# Designing an antibody against a DUF1311 domain-containing protein

Target sequence: MRAYILTIALALSTSSSFAVSTCDSMPTKNQRMDCWSNLIGDYQREAEEYAFAVQESKKVPANVKHAVEEKHQAISNDANARCRKDELGYPENTCYIQQIQMFKDFTYKQTSKFGVPDKRLN

Starting Fv, with heavy and light chains each numbered sequentially: VH: EVQLVQSGAEVKKPGESLKISCKGSGYNFTYYKIGWVRQMPGEGLEWLGIILPGSGLKKYSPSFQGQVTISVDKSINTAYLHWSSLKASDTAMYFCARQPLFPGIKPPPDEDSNPWGQGTLVTVSS VL: EIQMTQSPSTLSASVGDRVTITCRASQSVNNNVAWYQQKPGKAPKLLIYKASNLQSGVPSRFSASGSGTEFTLTISGLQPDDFATYYCQQHGLYTSAFGQGTKVEIK

Structure prediction before any mutation:
Amino acid sequence: MRAYILTIALALSTSSSFAVSTCDSMPTKNQRMDCWSNLIGDYQREAEEYAFAVQESKKVPANVKHAVEEKHQAISNDANARCRKDELGYPENTCYIQQIQMFKDFTYKQTSKFGVPDKRLN
Amino acid sequence: EVQLVQSGAEVKKPGESLKISCKGSGYNFTYYKIGWVRQMPGEGLEWLGIILPGSGLKKYSPSFQGQVTISVDKSINTAYLHWSSLKASDTAMYFCARQPLFPGIKPPPDEDSNPWGQGTLVTVSS
Amino acid sequence: EIQMTQSPSTLSASVGDRVTITCRASQSVNNNVAWYQQKPGKAPKLLIYKASNLQSGVPSRFSASGSGTEFTLTISGLQPDDFATYYCQQHGLYTSAFGQGTKVEIK
């Protein structure tokens, strides 16, 4: 494992496009796959934690909580419908990440007026 | 290889404290939820709660809220189930199980693997 | 607080039979349902994830279907190894629930 790809604590200071470019520059197919798997894992965890913040809010109405949960659960189906497929038949990684970011944007638009902290960037 | 390894069987008396563990290996511990499940002798499976190891965020089943504490030490990839004061009715088999963050079609490698720990038998008797 | 109602509670069958087990969710859970097999003294074994997807290494005689509130597990051509207890499980964002189980017994 290349340590300074894992020191992508730098990725916290960079855009999604920069982190995407870093994974594709790995020298072997397995290293590229591992890099992408970790990056997708980070985006999934961030989205899950945003959804948790919504569900734990005492101020967000039940119908808005349901809408956020439904949108969160739909990410994979949306990616399947919208994204080009990779060589294994899965949605391409950057498009999948974009679907996760669209979920974060939806969640912000639905919940910021109820005082839920903006988690679109972390 | 993805594994969840639980601490060994426990024989305790009512009123004693207990903390049982579930150690994950072979995967990135913070990319999955850890759930705890109880099975009383001769009974079905009961969900106790989940934890997100990255943040420590947790949710309990309403039936178990306040009766146990779920926690994690992500530096050693270990989740815990903790009783401050055991009761005889806590006698059961306890499982940890890994749960994906996004149930979906686009998994990371080994996403469709949802391993369970081997179980920890807790016996509480006078 | 989604409840999963599983039926039947007990099912007597012979080797070679086709058996069907059902779960009903108290509200829509889309396709976020798993099916497990459990034998005495062992951890549950995942058979089906996301309502209909067969887990790697599970024999093709196992199949499942459903979405929303109604889910089924089917075993076509029951084998001696299949006598066990079966559970459905719903996975929500923050919560989970099991059906009460179906014990498949030799007739």
């Amino acid at each position: 494992m290349r340590a300074y790809i894992l020191t992508i604590a730098l990725a916290l200071s960079t855009s999604s496009s920069f982190a995407v470019s870093t994974c594709d520059s790995m020298p072997t197919k397995n290293q590229r796959m591992d890099c992408w798997s970790n990056l997708i894992g980070d985006y999934q965890r961030e989205a899950e934690e945003y959804a948790f913040a919504v569900q734990e809010s005492k101020k967000v109405p039940a119908n808005v909580k349901h809408a956020v949960e439904e949108k969160h659960q739909a990410i994979s189906n949306d990616a399947n419908a919208r994204c080009r497929k990779d060589e294994l038949g899965y949605p391409e990684n950057t498009c999948y990440i974009q679907q996760i970011q669209m979920f974060k944007d939806f969640t912000y638009k639905q919940t910021s007026k109820f005082g839920v902290p903006d988690k679109r960037l972390n | 290889e993805v594994q969840l390894v639980q601490s060994g069987a426990e024989v305790k008396k009512p009123g004693e404290s207990l903390k049982i563990s579930c150690k994950g290996s072979g995967y990135n511990f913070t990319y999955y939820k850890i759930g705890w499940v109880r099975q009383m002798p001769g009974e079905g499976l009961e969900w106790l709660g989940i934890i997100l190891p990255g943040s420590g965020l947790k949710k309990y089943s309403p039936s178990f809220q306040g009766q146990v504490t779920i926690s994690v030490d992500k530096s050693i990839n270990t989740a815990y189930l903790h009783w401050s004061s055991l009761k005889a009715s806590d006698t059961a088999m306890y499982f940890c199980a890994r749960q994906p963050l996004f149930p979906g079609i686009k998994p990371p490698p080994d996403e469709d693997s949802n391993p369970w720990g081997q179980g920890t038998l807790v016996t509480v008797s006078s | 607080e989604i409840q999963m109602t599983q039926s039947p509670s007990t099912l007597s069958a012979s080797v070679g039979d086709r058996v069907t087990i059902t779960c009903r969710a108290s509200q829509s859970v889309n396709n976020n349902v798993a099916w497990y097999q459990q034998k005495p003294g062992k951890a549950p074994k995942l058979l089906i994830y996301k309502a209909s997807n067969l887990q790697s290494g599970v024999p093709s005689r196992f199949s499942a279907s459903g979405s929303g509130t109604e889910f089924t597990l089917t075993i076509s051509g029951l084998q001696p190894d299949d006598f066990a207890t079966y559970y459905c499980q719903q996975h929500g964002l923050y919560t989970s629930a099991f059906g009460q189980g179906t014990k498949v017994e030799i007739k």

All structures and binding effects here, however plausible, are computed rather than measured.

## Design 1

Do heavy N28->G, heavy Y31->F and light L93->V strengthen binding? No, predicted binding gets weaker, and the starting design remains the incumbent.

Heavy N28 grazes the target's N38, heavy Y31 hydrogen-bonds to its N38 backbone and D42, and light L93 rests against its A51, E69 and H72. Phenylalanine lacks tyrosine's hydroxyl and valine shortens the reach, but the variant cannot be placed reliably, so the cause is unclear.

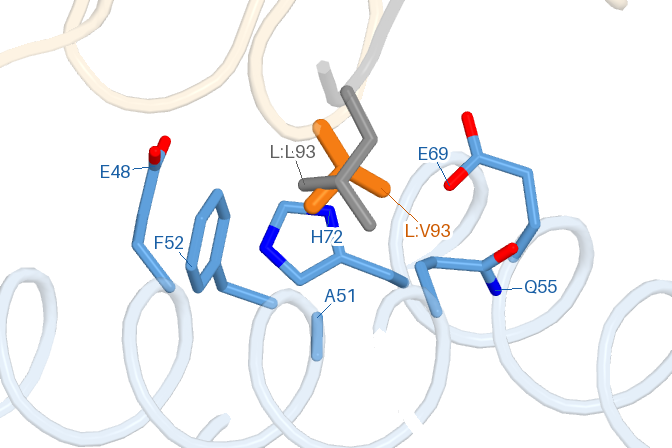
Light L93->V near the target's A51, E69 and H72, with the old side chain gray, the new one orange and target residues blue. Throughout, dashed lines are the polar contacts of just the one model drawn; some don't hold up in repeat predictions, and the text doesn't count them.

## Design 2

Where does a variant with heavy T30->D, heavy L57->I and light N32->M stand? Behind the incumbent, by prediction.

Heavy T30 brushes the target's R45, heavy L57 lies against its E49 and F52, and light N32 hydrogen-bonds to its Q73. Methionine is poorly suited to that bond, though no dependable model shows which substitution matters.

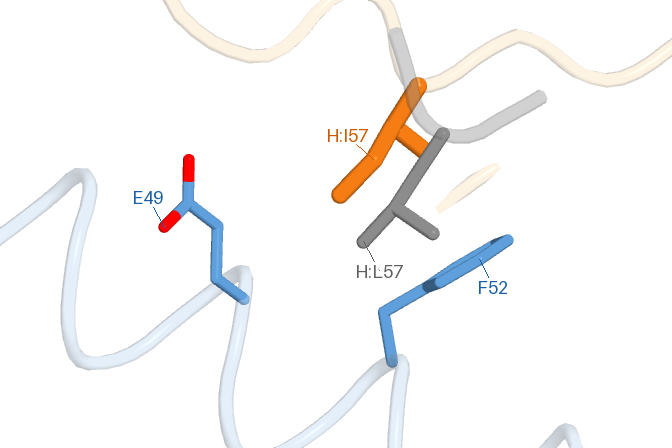
Heavy L57->I beside the target's E49 and F52.

## Design 3

Is binding preserved, improved or reduced following heavy L52->I and K59->R? It is predicted to be sharply reduced.

Heavy L52 touches the target's E48 and F52, while heavy K59 forms a salt bridge with its E56. Both substitutions conserve chemistry but alter shape, which may matter here, although the variant's placement is uncertain.

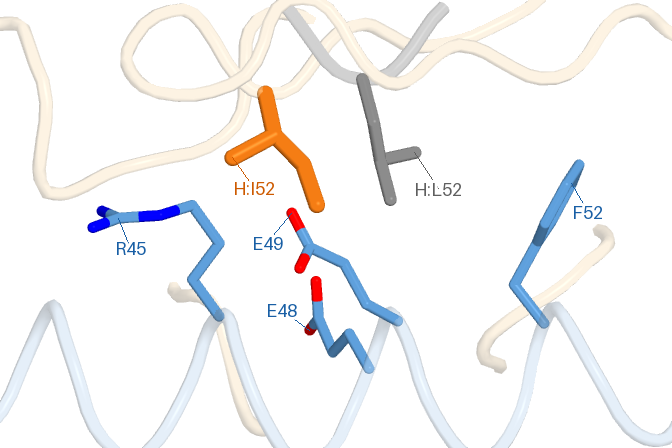
Heavy L52->I near the target's E48 and F52.

## Design 4

Does light N30->Y gain or lose affinity? It loses predicted affinity.

A hydrogen bond to the target's Q73 gives way to ring contacts with its E70 and Q73, and light L93 leaves the target's E69. In this setting, the added surface apparently fails to cover those losses.

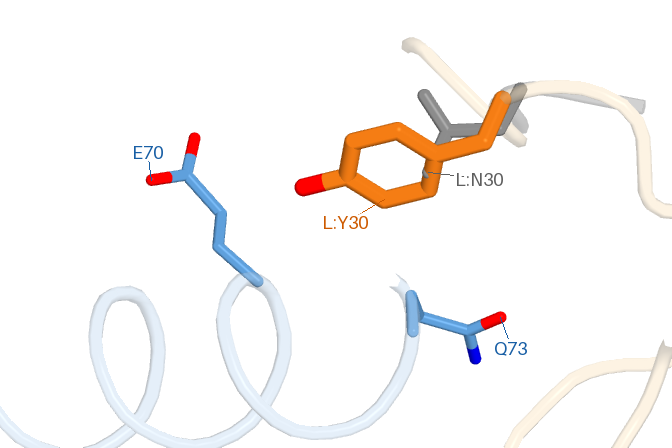
Light N30->Y with the target's E70 and Q73.

## Design 5

How would heavy F102->L, heavy P103->G and light N30->Y change the interaction? They are predicted to strengthen it, making this the incumbent.

Heavy F102 touches the target's Q44, A47, H72, I75 and I100. Leucine keeps H72 and adds a backbone hydrogen bond to the target's E48. Heavy G103 bonds through its backbone to the target's Y96, whereas proline only skims its Q73 and S76.

Light Y30 repeats the contacts that fell short alone, so the heavy pair probably drives the gain, perhaps by letting CDR-H3 settle differently.

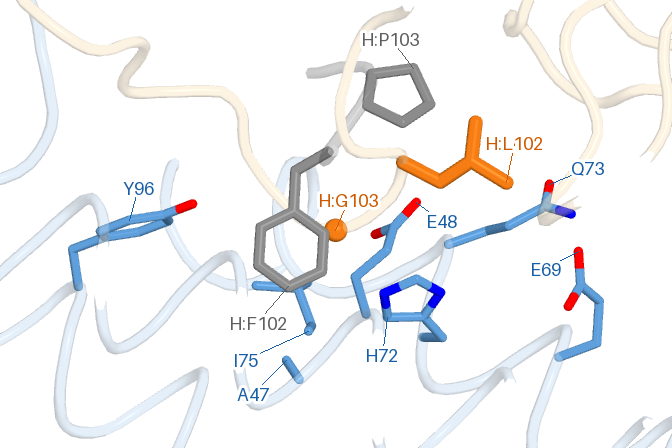
Heavy F102->L and P103->G near the target's E48, H72 and Y96.

## Design 6

What's the likely effect of heavy Y31->F and L52->K? A large predicted loss in binding.

Heavy 31 gives up its hydroxyl near the target's D42, and a charge replaces the leucine lying against the target's E49 and F52. Either could hurt, but the complex is too uncertain to tell.

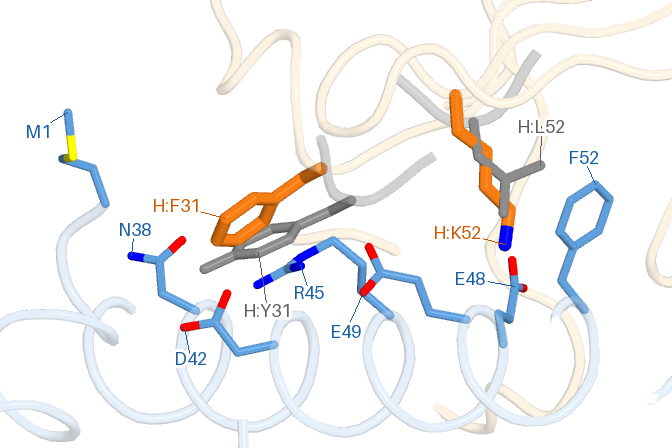
Heavy Y31->F and L52->K near the target's N38, D42, E49 and F52.

## Design 7

Do heavy Y31->N and light Y30->N strengthen binding? No, it is expected to weaken.

Heavy N31 reaches only the target's G41, losing the hydrogen bonds to its N38 and D42. Light N30 barely meets the target's Q73. Both asparagines seem too short to replace the rings.

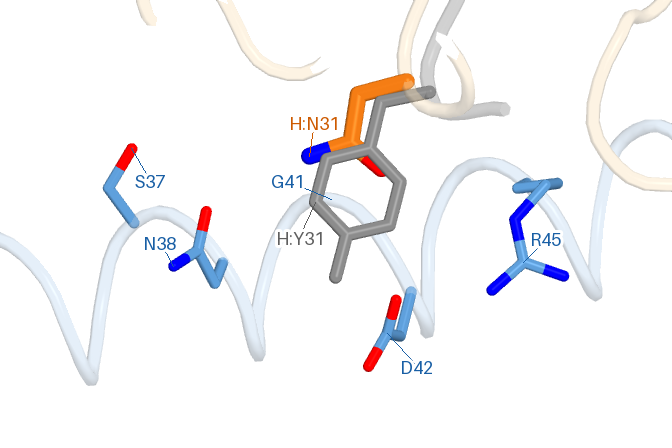
Heavy Y31->N near the target's N38, G41 and D42.

## Design 8

Where does heavy L101->F stand relative to the incumbent? Far ahead in predicted binding, and it takes over.

Both side chains lie against the target's Q44, R45 and E48, but the broad ring probably covers their long stems better. Hydrogen bonds also appear from heavy S55 to the target's E49 and from light N32 to its Q73 backbone.

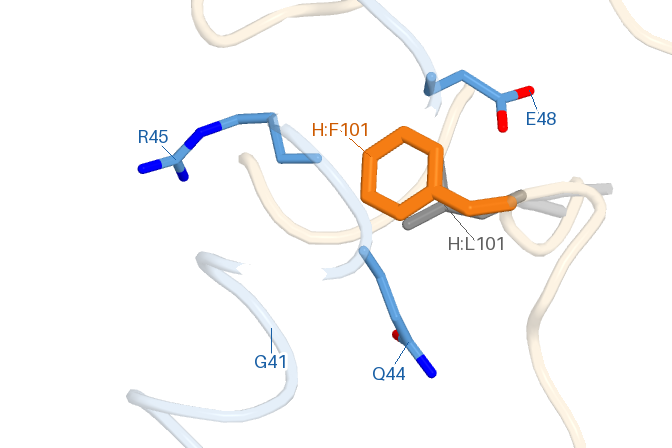
Heavy L101->F against the target's Q44, R45 and E48.

## Design 9

Is binding preserved, improved or reduced following light L93->E? Greatly reduced, according to the prediction.

In the incumbent, leucine nestles among the target's E48, A51, F52 and Q55. Glutamate keeps A51 but approaches the target's E69. Repulsion between like charges, together with lost nonpolar contact, probably explains the drop.

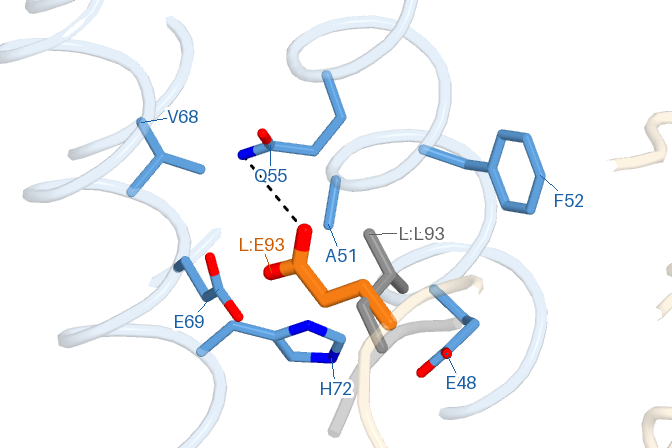
Light L93->E near the target's A51, F52 and E69.

## Design 10

Does a variant with heavy S55->R and K59->S gain or lose affinity? It loses much of its predicted affinity.

Heavy S55 hydrogen-bonds to the target's E49, and heavy K59 pairs with its E56. Serine cannot keep that salt bridge, and arginine may crowd position 55 despite its suitable charge. No trustworthy structure separates these possibilities.

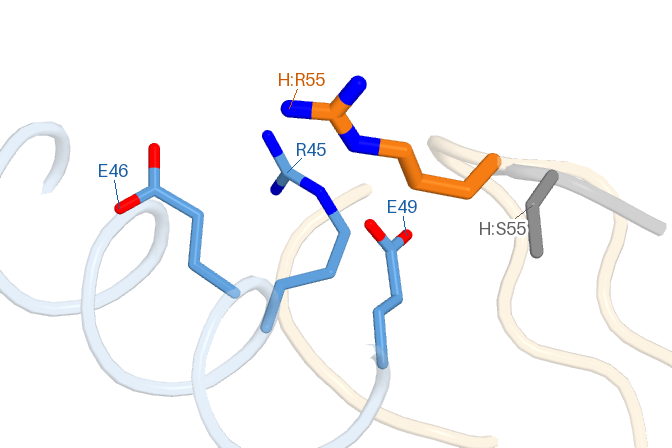
Heavy S55->R near the target's R45, E46 and E49.

## Design 11

How would heavy Y31->N and light Y94->V change the interaction? They would weaken it, the modelling suggests.

Heavy N31 again touches only the target's G41, while light V94 retains tyrosine's contacts with the target's F52 and Q55. The lost bonds at heavy 31 are a plausible cause, though heavy L102 also leaves the target's H72 and Q73.

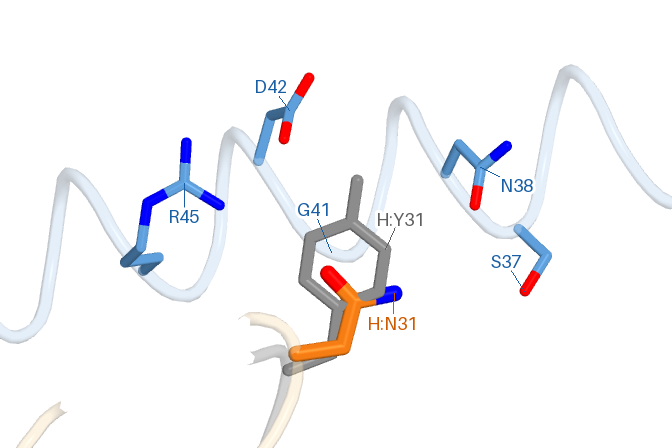
Heavy Y31->N beside the target's N38, G41 and D42.

## Design 12

What's the likely effect of heavy Y31->E and light N32->Q? Predicted binding falls steeply.

Heavy E31 trades tyrosine's contacts for a hydrogen bond to the target's S37, and an acid probably sits poorly near its D42. The longer light Q32 loses the bond to the target's Q73 backbone and finds no lasting partner.

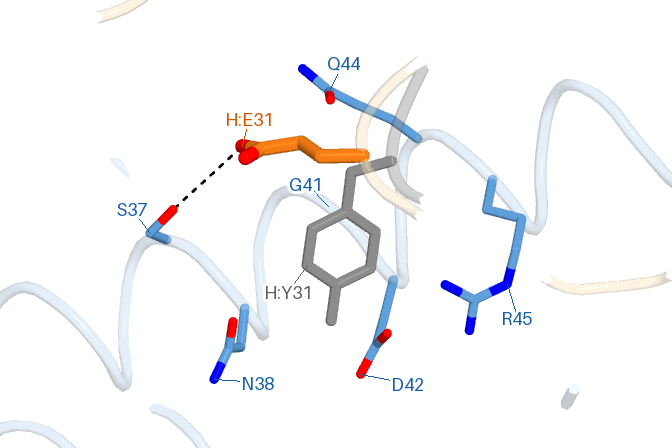
Heavy Y31->E near the target's S37, N38 and D42.

## Design 13

Do heavy P107->V and light Y94->T strengthen binding? Yes, predicted binding improves, and both pass into the new incumbent.

Heavy V107 touches the target's Y90, as proline does. Light T94 keeps the target's F52 and Q55 and adds its E56, while heavy L52 and S55 close against its E49. Threonine's small polar side chain may suit this edge, but neither substitution is tested alone.

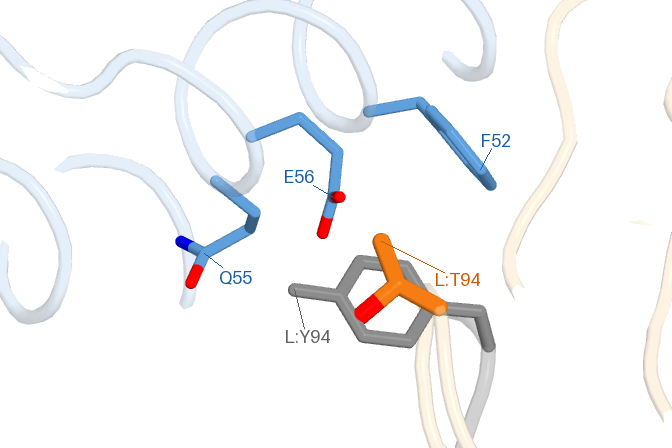
Light Y94->T with the target's F52, Q55 and E56.

## Design 14

Where does a variant with heavy N28->A and I105->F stand? Far behind the incumbent in predicted binding.

Heavy 28 loses a faint contact with the target's N38. Heavy F105 presses against the target's S76, P91 and Y96, but isoleucine's backbone hydrogen bonds to S76 and Y96 vanish, as does heavy G103's to the target's E48. The ring may displace the loop.

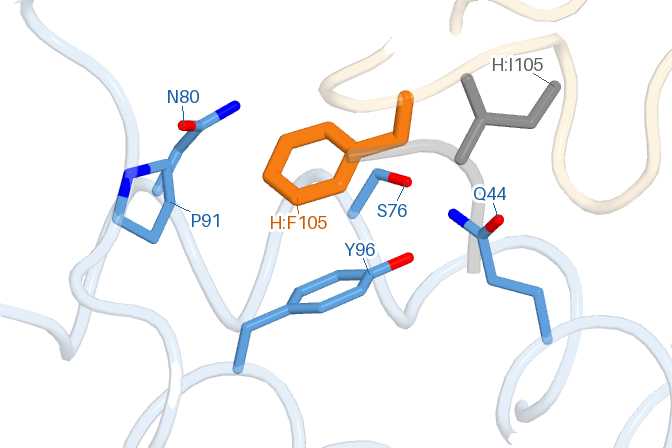
Heavy I105->F among the target's S76, P91 and Y96.

## Design 15

Is binding preserved, improved or reduced following heavy Y31->I and G103->I? The prediction is that it is reduced.

Heavy I31 still touches the target's N38, G41 and D42, but without hydrogen bonds. Heavy I103 exchanges a backbone bond to the target's E48 for bonds to its S76 and Y96, and contacts its Q44, H72, I75 and I100. These additions evidently do not offset the losses.

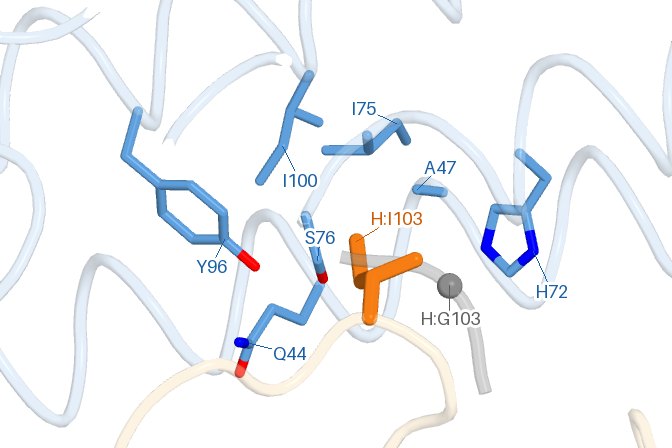
Heavy G103->I near the target's Q44, H72, I75 and I100.

## What the target wants

Design 13 is the best overall, with predicted binding far stronger than the start and a confidently modelled interface. It carries heavy L101->F, F102->L, P103->G and P107->V, plus light N30->Y and Y94->T.

Final sequence: VH: EVQLVQSGAEVKKPGESLKISCKGSGYNFTYYKIGWVRQMPGEGLEWLGIILPGSGLKKYSPSFQGQVTISVDKSINTAYLHWSSLKASDTAMYFCARQPFLGGIKVPPDEDSNPWGQGTLVTVSS VL: EIQMTQSPSTLSASVGDRVTITCRASQSVYNNVAWYQQKPGKAPKLLIYKASNLQSGVPSRFSASGSGTEFTLTISGLQPDDFATYYCQQHGLTTSAFGQGTKVEIK

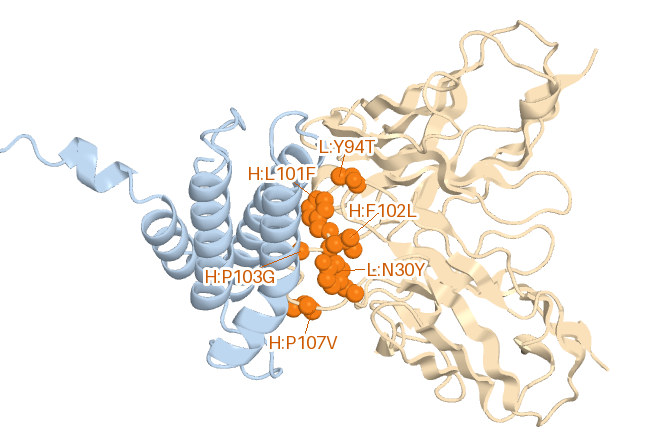
The final complex, with the target pale blue, the binder pale orange and side chains that differ from the start as orange spheres.

The predictions favor an aromatic ring at heavy 101, over the target's Q44, R45 and E48, and a nonpolar light 93, near its A51 and F52. Single substitutions support both choices.

The remaining preferences are less certain because they rest on combined changes. Heavy 31 appears to need tyrosine's reach and hydroxyl for the target's N38 and D42. Heavy L102, G103, G104 and I105 present backbone hydrogen bonds to the target's Q44, E48, S76 and Y96, while heavy K106 and V107 meet its loop around Y90 and P91.

Heavy K33 and K59 complement the target's E48 and E56, and heavy L52 and L57 cover its F52. Small polar residues suit heavy 55, light 32 and light 94, facing the target's E49, Q73 and Q55 respectively.

The predictions argue against an acid at light 93, replacing heavy Y31, or adding bulk at heavy 103 or 105 at the expense of existing backbone bonds.